An isoleucine on a strand near the target's C-terminus offers a binder two things at once: a nonpolar side chain to lean against and a backbone open to hydrogen bonding. The target is a YbaK/aminoacyl-tRNA synthetase-associated domain-containing protein from unclassified Candidatus Omnitrophota.

Target sequence: MKTVNTLYDFLMEKHVPFQTIPHQKTYTALSTANEEHVPPRQVAKAVIVKADGTDVMVVIPANRMLNLFKLSDALGTTSIKVEEEREFKELFPGCELGAMPPIGSLYDMPSIVDVRLTENKEIFFNGGTHKESVKIATADFLRISEAEIADLVAE

Starting minibinder, 87 residues: DRRRSRRRFLERLRRAVQSFDPDDDYYLAILYIILKRLLRRYFNDRRRRRYERRANRAYNSGRDVIDRFVELRDLFLEVLDEIEEDQ

Every structure and outcome here is computed, and none has been checked by experiment.

That isoleucine is target I149, and two binder helices meet it. From helix 1, F9 lies against target V115, I149, A150 and D151. Helix 2 runs from target K121 past A139 and L142 to the strand. Mutations always refer to the binder, and each mutant is built on the current lead, initially the starting design.

## Mutant 1: I33L and R41Q

With I33L and R41Q, the binder is predicted to hold the target less firmly. On helix 2, residue 33 trades target L142 for R143, while residue 41 trades A74 for E148 and keeps its hydrogen bond to the I149 backbone. Binder R8 and R40 lose their salt bridges, which may contribute. The pair is dropped.

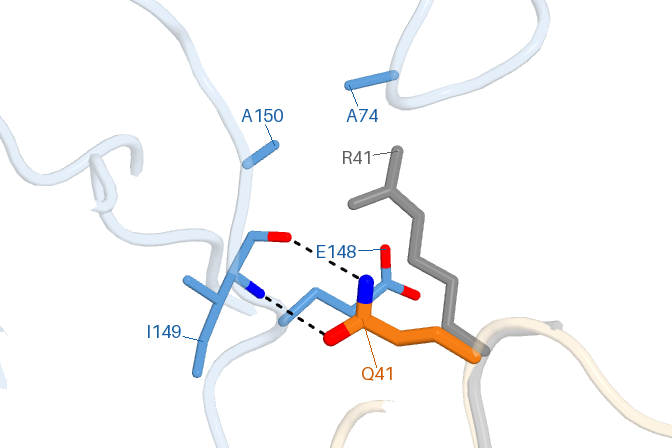
R41Q beside target A74, E148 and I149, with the old side chain gray, the new one orange and target residues blue. The close-ups each come from a single predicted structure, whose polar contacts are dashed; the text counts only contacts that most of the models share.

## Mutant 2: F9D and I30L

According to the model, F9D with I30L likely diminishes binding greatly. D9 gives up the ring's contacts with target V115 and I149 and brings a negative charge near D151. On helix 2, L30 no longer reaches target L142. Lost nonpolar contact and charge repulsion are both plausible costs, and neither mutation is kept.

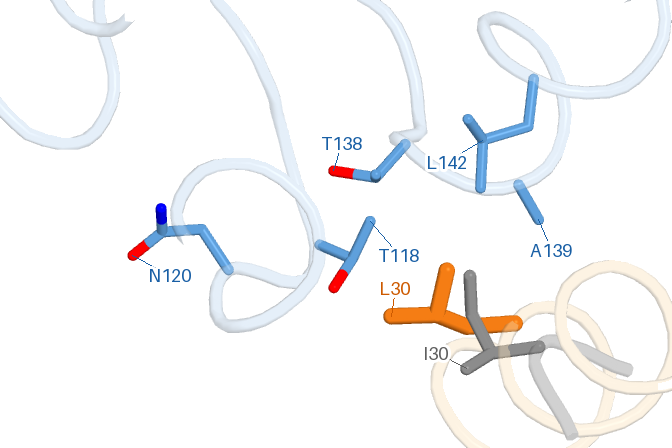
I30L near target T138, A139 and L142.

## Mutant 3: R2L and S5D

The R2L/S5D mutant's affinity is estimated to be lower than the current lead's. Early in helix 1, L2 touches target D73 as arginine did. Residue 5, formerly marginal, now meets target K70 but carries a charge close to E155, so repulsion may outweigh the new contact. The starting design stays.

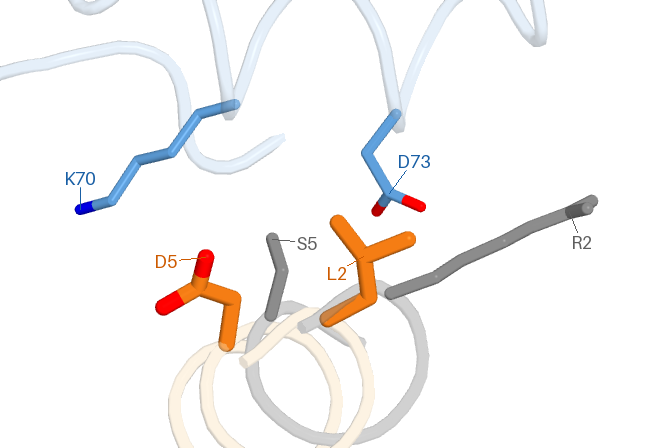
S5D and R2L beside target K70 and D73.

## Mutant 4: R8Q and I33P

With R8Q and I33P, the modelled binder holds the target far less firmly. Neutral Q8 loses the salt bridge from helix 1 to target E155, and P33 lets go of target A139 and L142. Proline also lacks the backbone NH that a helix relies on, so it may distort helix 2. Both are discarded.

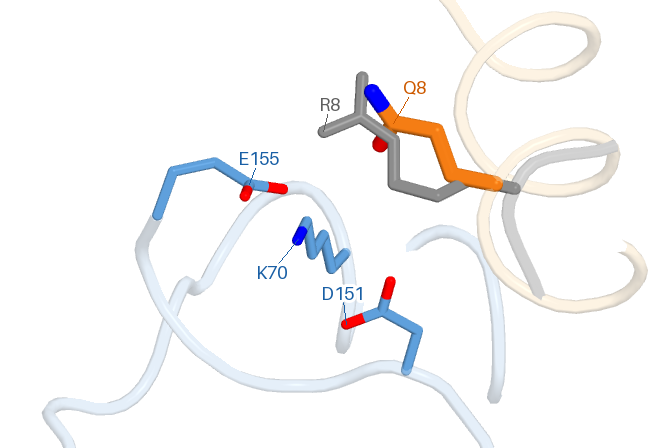
R8Q with target K70, D151 and E155.

## Mutant 5: A16I and Y27E

The model suggests that A16I with Y27E enhances binding. A16 has no lasting contact, whereas isoleucine reaches target V115 and E119, plausibly extending the nonpolar face that F9 and L13 form on helix 1. On helix 2, E27 rests against target K121 as tyrosine did, now with a complementary charge. Either change could be responsible, and this mutant becomes the current lead.

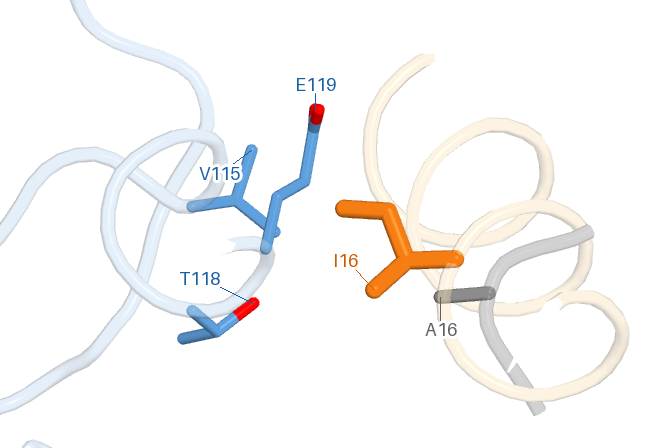
A16I facing target V115, T118 and E119.

## Mutant 6: F9Y and I16M

Estimated affinity for the F9Y/I16M mutant falls far below the current lead's. Y9 hydrogen-bonds to the backbone of target I149 but no longer nestles against that residue. M16 loses target V115 and only grazes T118 and E119. The new bond apparently cannot make up for looser packing, and the lead is unchanged.

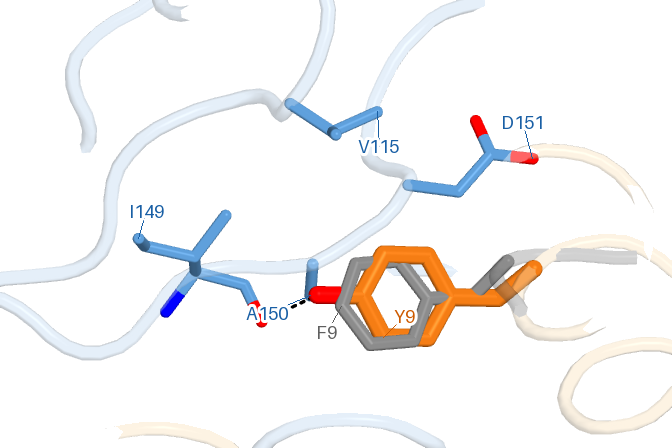
F9Y among target V115, I149, A150 and D151.

## Mutant 7: R12K and R37N

With R12K and R37N, the binder is expected to hold the target about as firmly. On helix 1, K12 stays against target V115 and R116 but loses the salt bridge to E155. On helix 2, N37 retains target I149 and the hydrogen bond to the A147 backbone, losing the one to L142. Neither arginine seems essential, but the pair is not adopted.

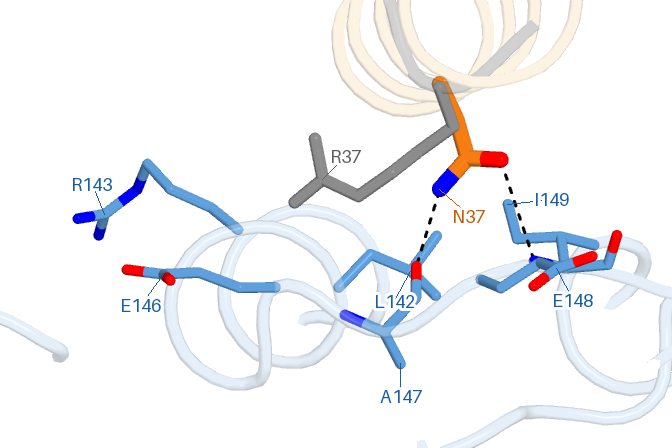
R37N near target L142, A147 and I149.

## Mutant 8: F20Y and R41Q

From what the model says, F20Y with R41Q likely improves binding. In the binder's loop, F20 only brushes target T118, while tyrosine, with its added hydroxyl, hydrogen-bonds to that residue's backbone. Q41 keeps the bond to target I149 and adds contact with E148. Because R41Q also appears in the unsuccessful first mutant, Y20 is the likelier contributor, though nothing isolates it. Both join the current lead.

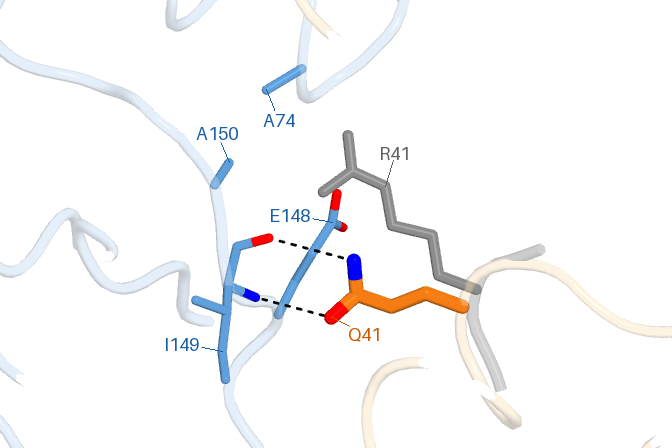
R41Q alongside target E148, I149 and A150.

## Mutant 9: F9W and I30A

The F9W/I30A mutant has a much lower estimated affinity than the current lead. W9 meets the same target residues as phenylalanine, yet the start of the binder loses its hydrogen bonds to target D73, perhaps because the larger ring shifts helix 1. The small A30 keeps target A139 but loses T138. Neither is retained.

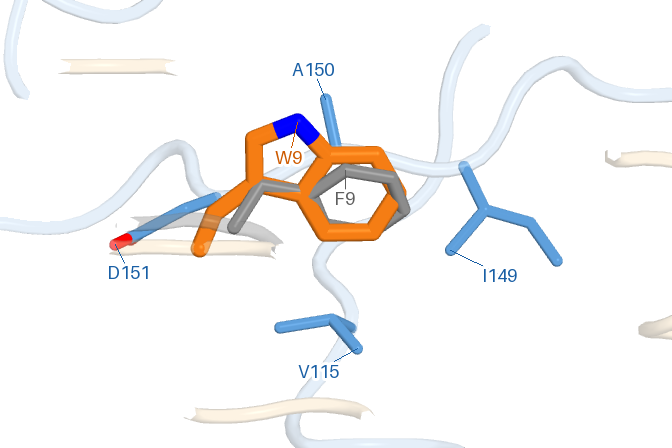
F9W beside target V115, I149, A150 and D151.

## Mutant 10: I16K and D24E

With I16K and D24E, the binder's predicted hold is far weaker. K16 touches target E119 but leaves V115, a poor partner for a charged residue. In the loop, E24 loses the salt bridge to target K121 despite keeping its charge, which suggests that length matters there. Binder Y20 also loses its hydrogen bond, and the lead stands.

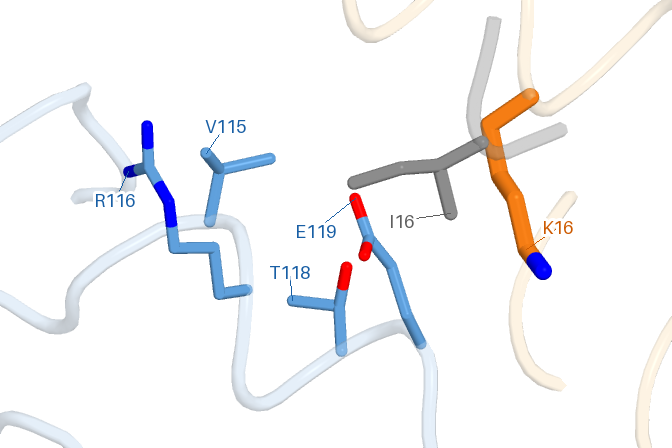
I16K near target V115 and E119.

## Mutant 11: R8K and E27D

By the model's account, R8K with E27D likely weakens binding sharply. R8 sits near the like-charged target K70, whereas K8 has no stable partner. Residue 27 goes from touching target K121 to forming a salt bridge with it. These local changes do not explain the result, although binder I16 slipping off target V115 may contribute. The pair is set aside.

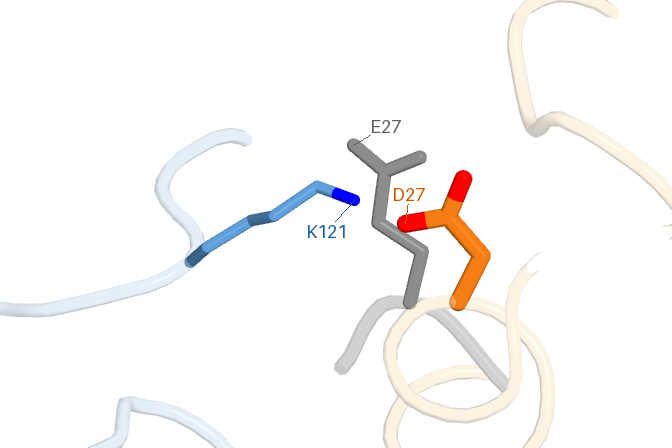
E27D beside target K121.

## Mutant 12: S5M and F9L

The S5M/F9L mutant's affinity is estimated to be close to the current lead's. M5 exchanges serine's hydrogen bond to target D73 for contact spanning K70 and D73. L9 loses target D151 but still covers V115, I149 and A150. An aromatic ring may therefore be dispensable, unless M5 is masking a cost. The lead remains as it is.

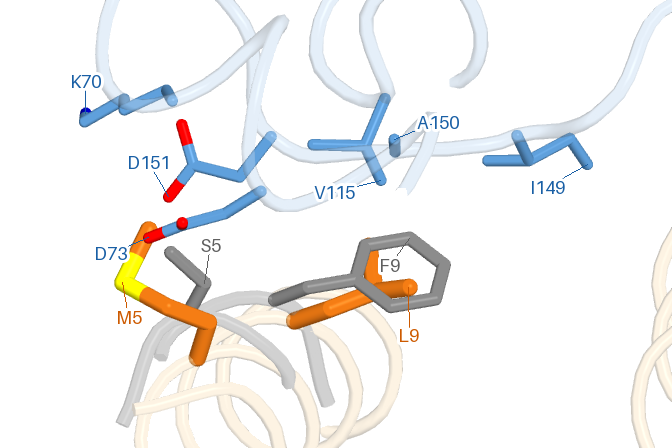
F9L and S5M with target K70, D73, V115 and I149.

## Mutant 13: D24Y and Y26D

With D24Y and Y26D, the binder is computed to grip the target much less firmly. Y24 cannot supply aspartate's salt bridge to target K121. Early in helix 2, Y26 spreads across target K121, E122 and A137, while the short D26 hardly reaches the surface. Losing both charge pairing and ring contact probably loosens this end of the interface, and the mutant is dropped.

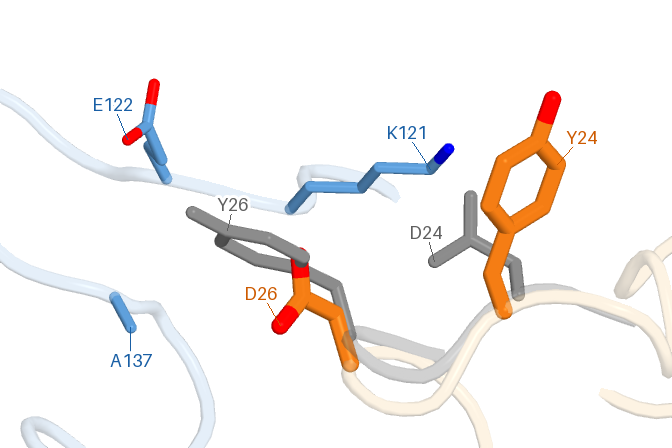
Y26D and D24Y near target K121, E122 and A137.

## Mutant 14: I33E and R37I

The model indicates that I33E with R37I likely strengthens binding. E33 keeps target L142 and R143 and adds A139. Its charge may suit that arginine, although no salt bridge appears. I37 gives up hydrogen bonds to the target backbone and contact with E146, lying instead against L142 and I149, natural partners for a nonpolar side chain. Both mutations pass into the current lead.

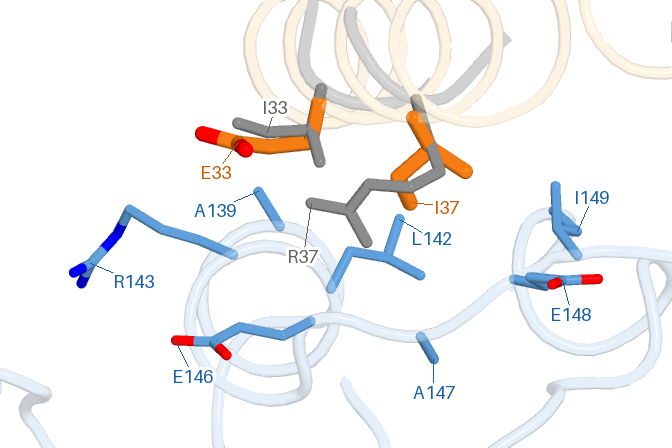
R37I and I33E with target A139, L142, R143 and I149.

## Mutant 15: F9I and L13R

Predicted affinity for the F9I/L13R mutant is below the current lead's. I9 keeps target A150 but loses V115 and I149. Leucine retains those contacts, so isoleucine's branching near the backbone may fit poorly here. One helical turn along, R13 still touches target V115 and adds a hydrogen bond to T118, apparently too little to compensate. Neither is carried forward.

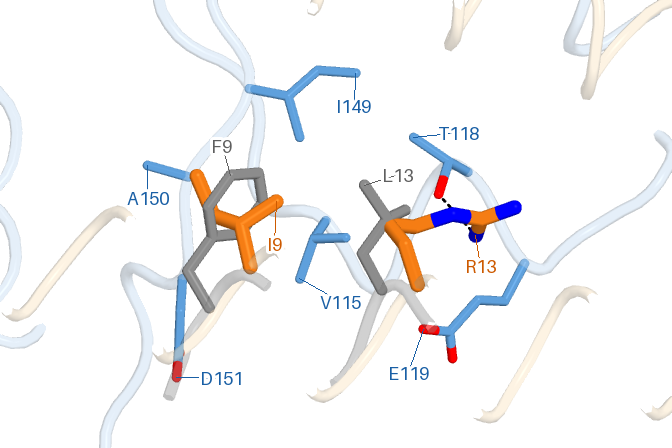
F9I and L13R among target V115, T118, I149 and A150.

## Mutant 16: A29L and I30V

With A29L and I30V, the binder is predicted to hold on less firmly. On helix 2, L29 turns a glancing contact with target A139 into a steady one, while the shorter V30 loses target T138. Binder I16 also parts from target V115. These losses may outweigh the gain, and the lead is kept.

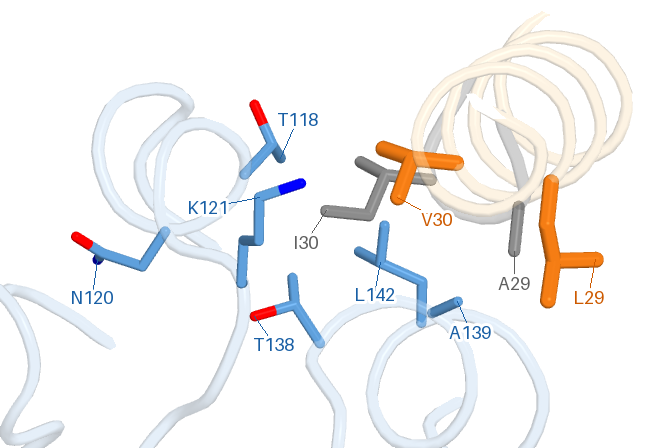
I30V and A29L beside target T138 and A139.

## What the target wants

The best design is mutant 14, which carries A16I, F20Y, Y27E, I33E, R37I and R41Q. Its modelled interface is confident, and it is predicted to bind far better than the starting design.

Final sequence: DRRRSRRRFLERLRRIVQSYDPDDDYELAILYEILKILLRQYFNDRRRRRYERRANRAYNSGRDVIDRFVELRDLFLEVLDEIEEDQ

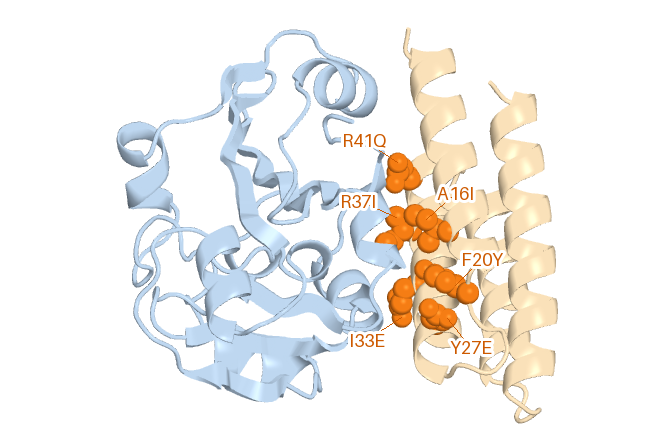
The final complex, with the target pale blue, the binder pale orange and side chains that differ from the start as orange spheres.

Because mutations come in pairs, preferences at single positions are inferences. On helix 1, the predictions favor a nonpolar ridge of F9, L13 and I16 over target V115, with residue 9 also covering target I149. Phenylalanine does this, and leucine appears tolerated alongside M5.

Around the binder's loop, they favor Y20 bonding to the backbone of target T118, and D24, Y26 and E27 surrounding target K121 with acids and a ring. Further along helix 2, they favor I30 against target T138 and A139, E33 beside target R143, and nonpolar I37 on target L142 and I149. Binder position 41 suits a polar side chain, such as glutamine, that can bond to the target's strand backbone.

The predictions argue against aspartate, tyrosine, tryptophan or isoleucine at binder position 9, methionine or lysine at 16, leucine or smaller residues at 30, and proline within helix 2. They also discourage giving up D24 or Y26 and placing acids near target D151 or E155. Even swaps that preserve charge can fare badly, so a side chain's length and shape deserve as much attention as its chemistry.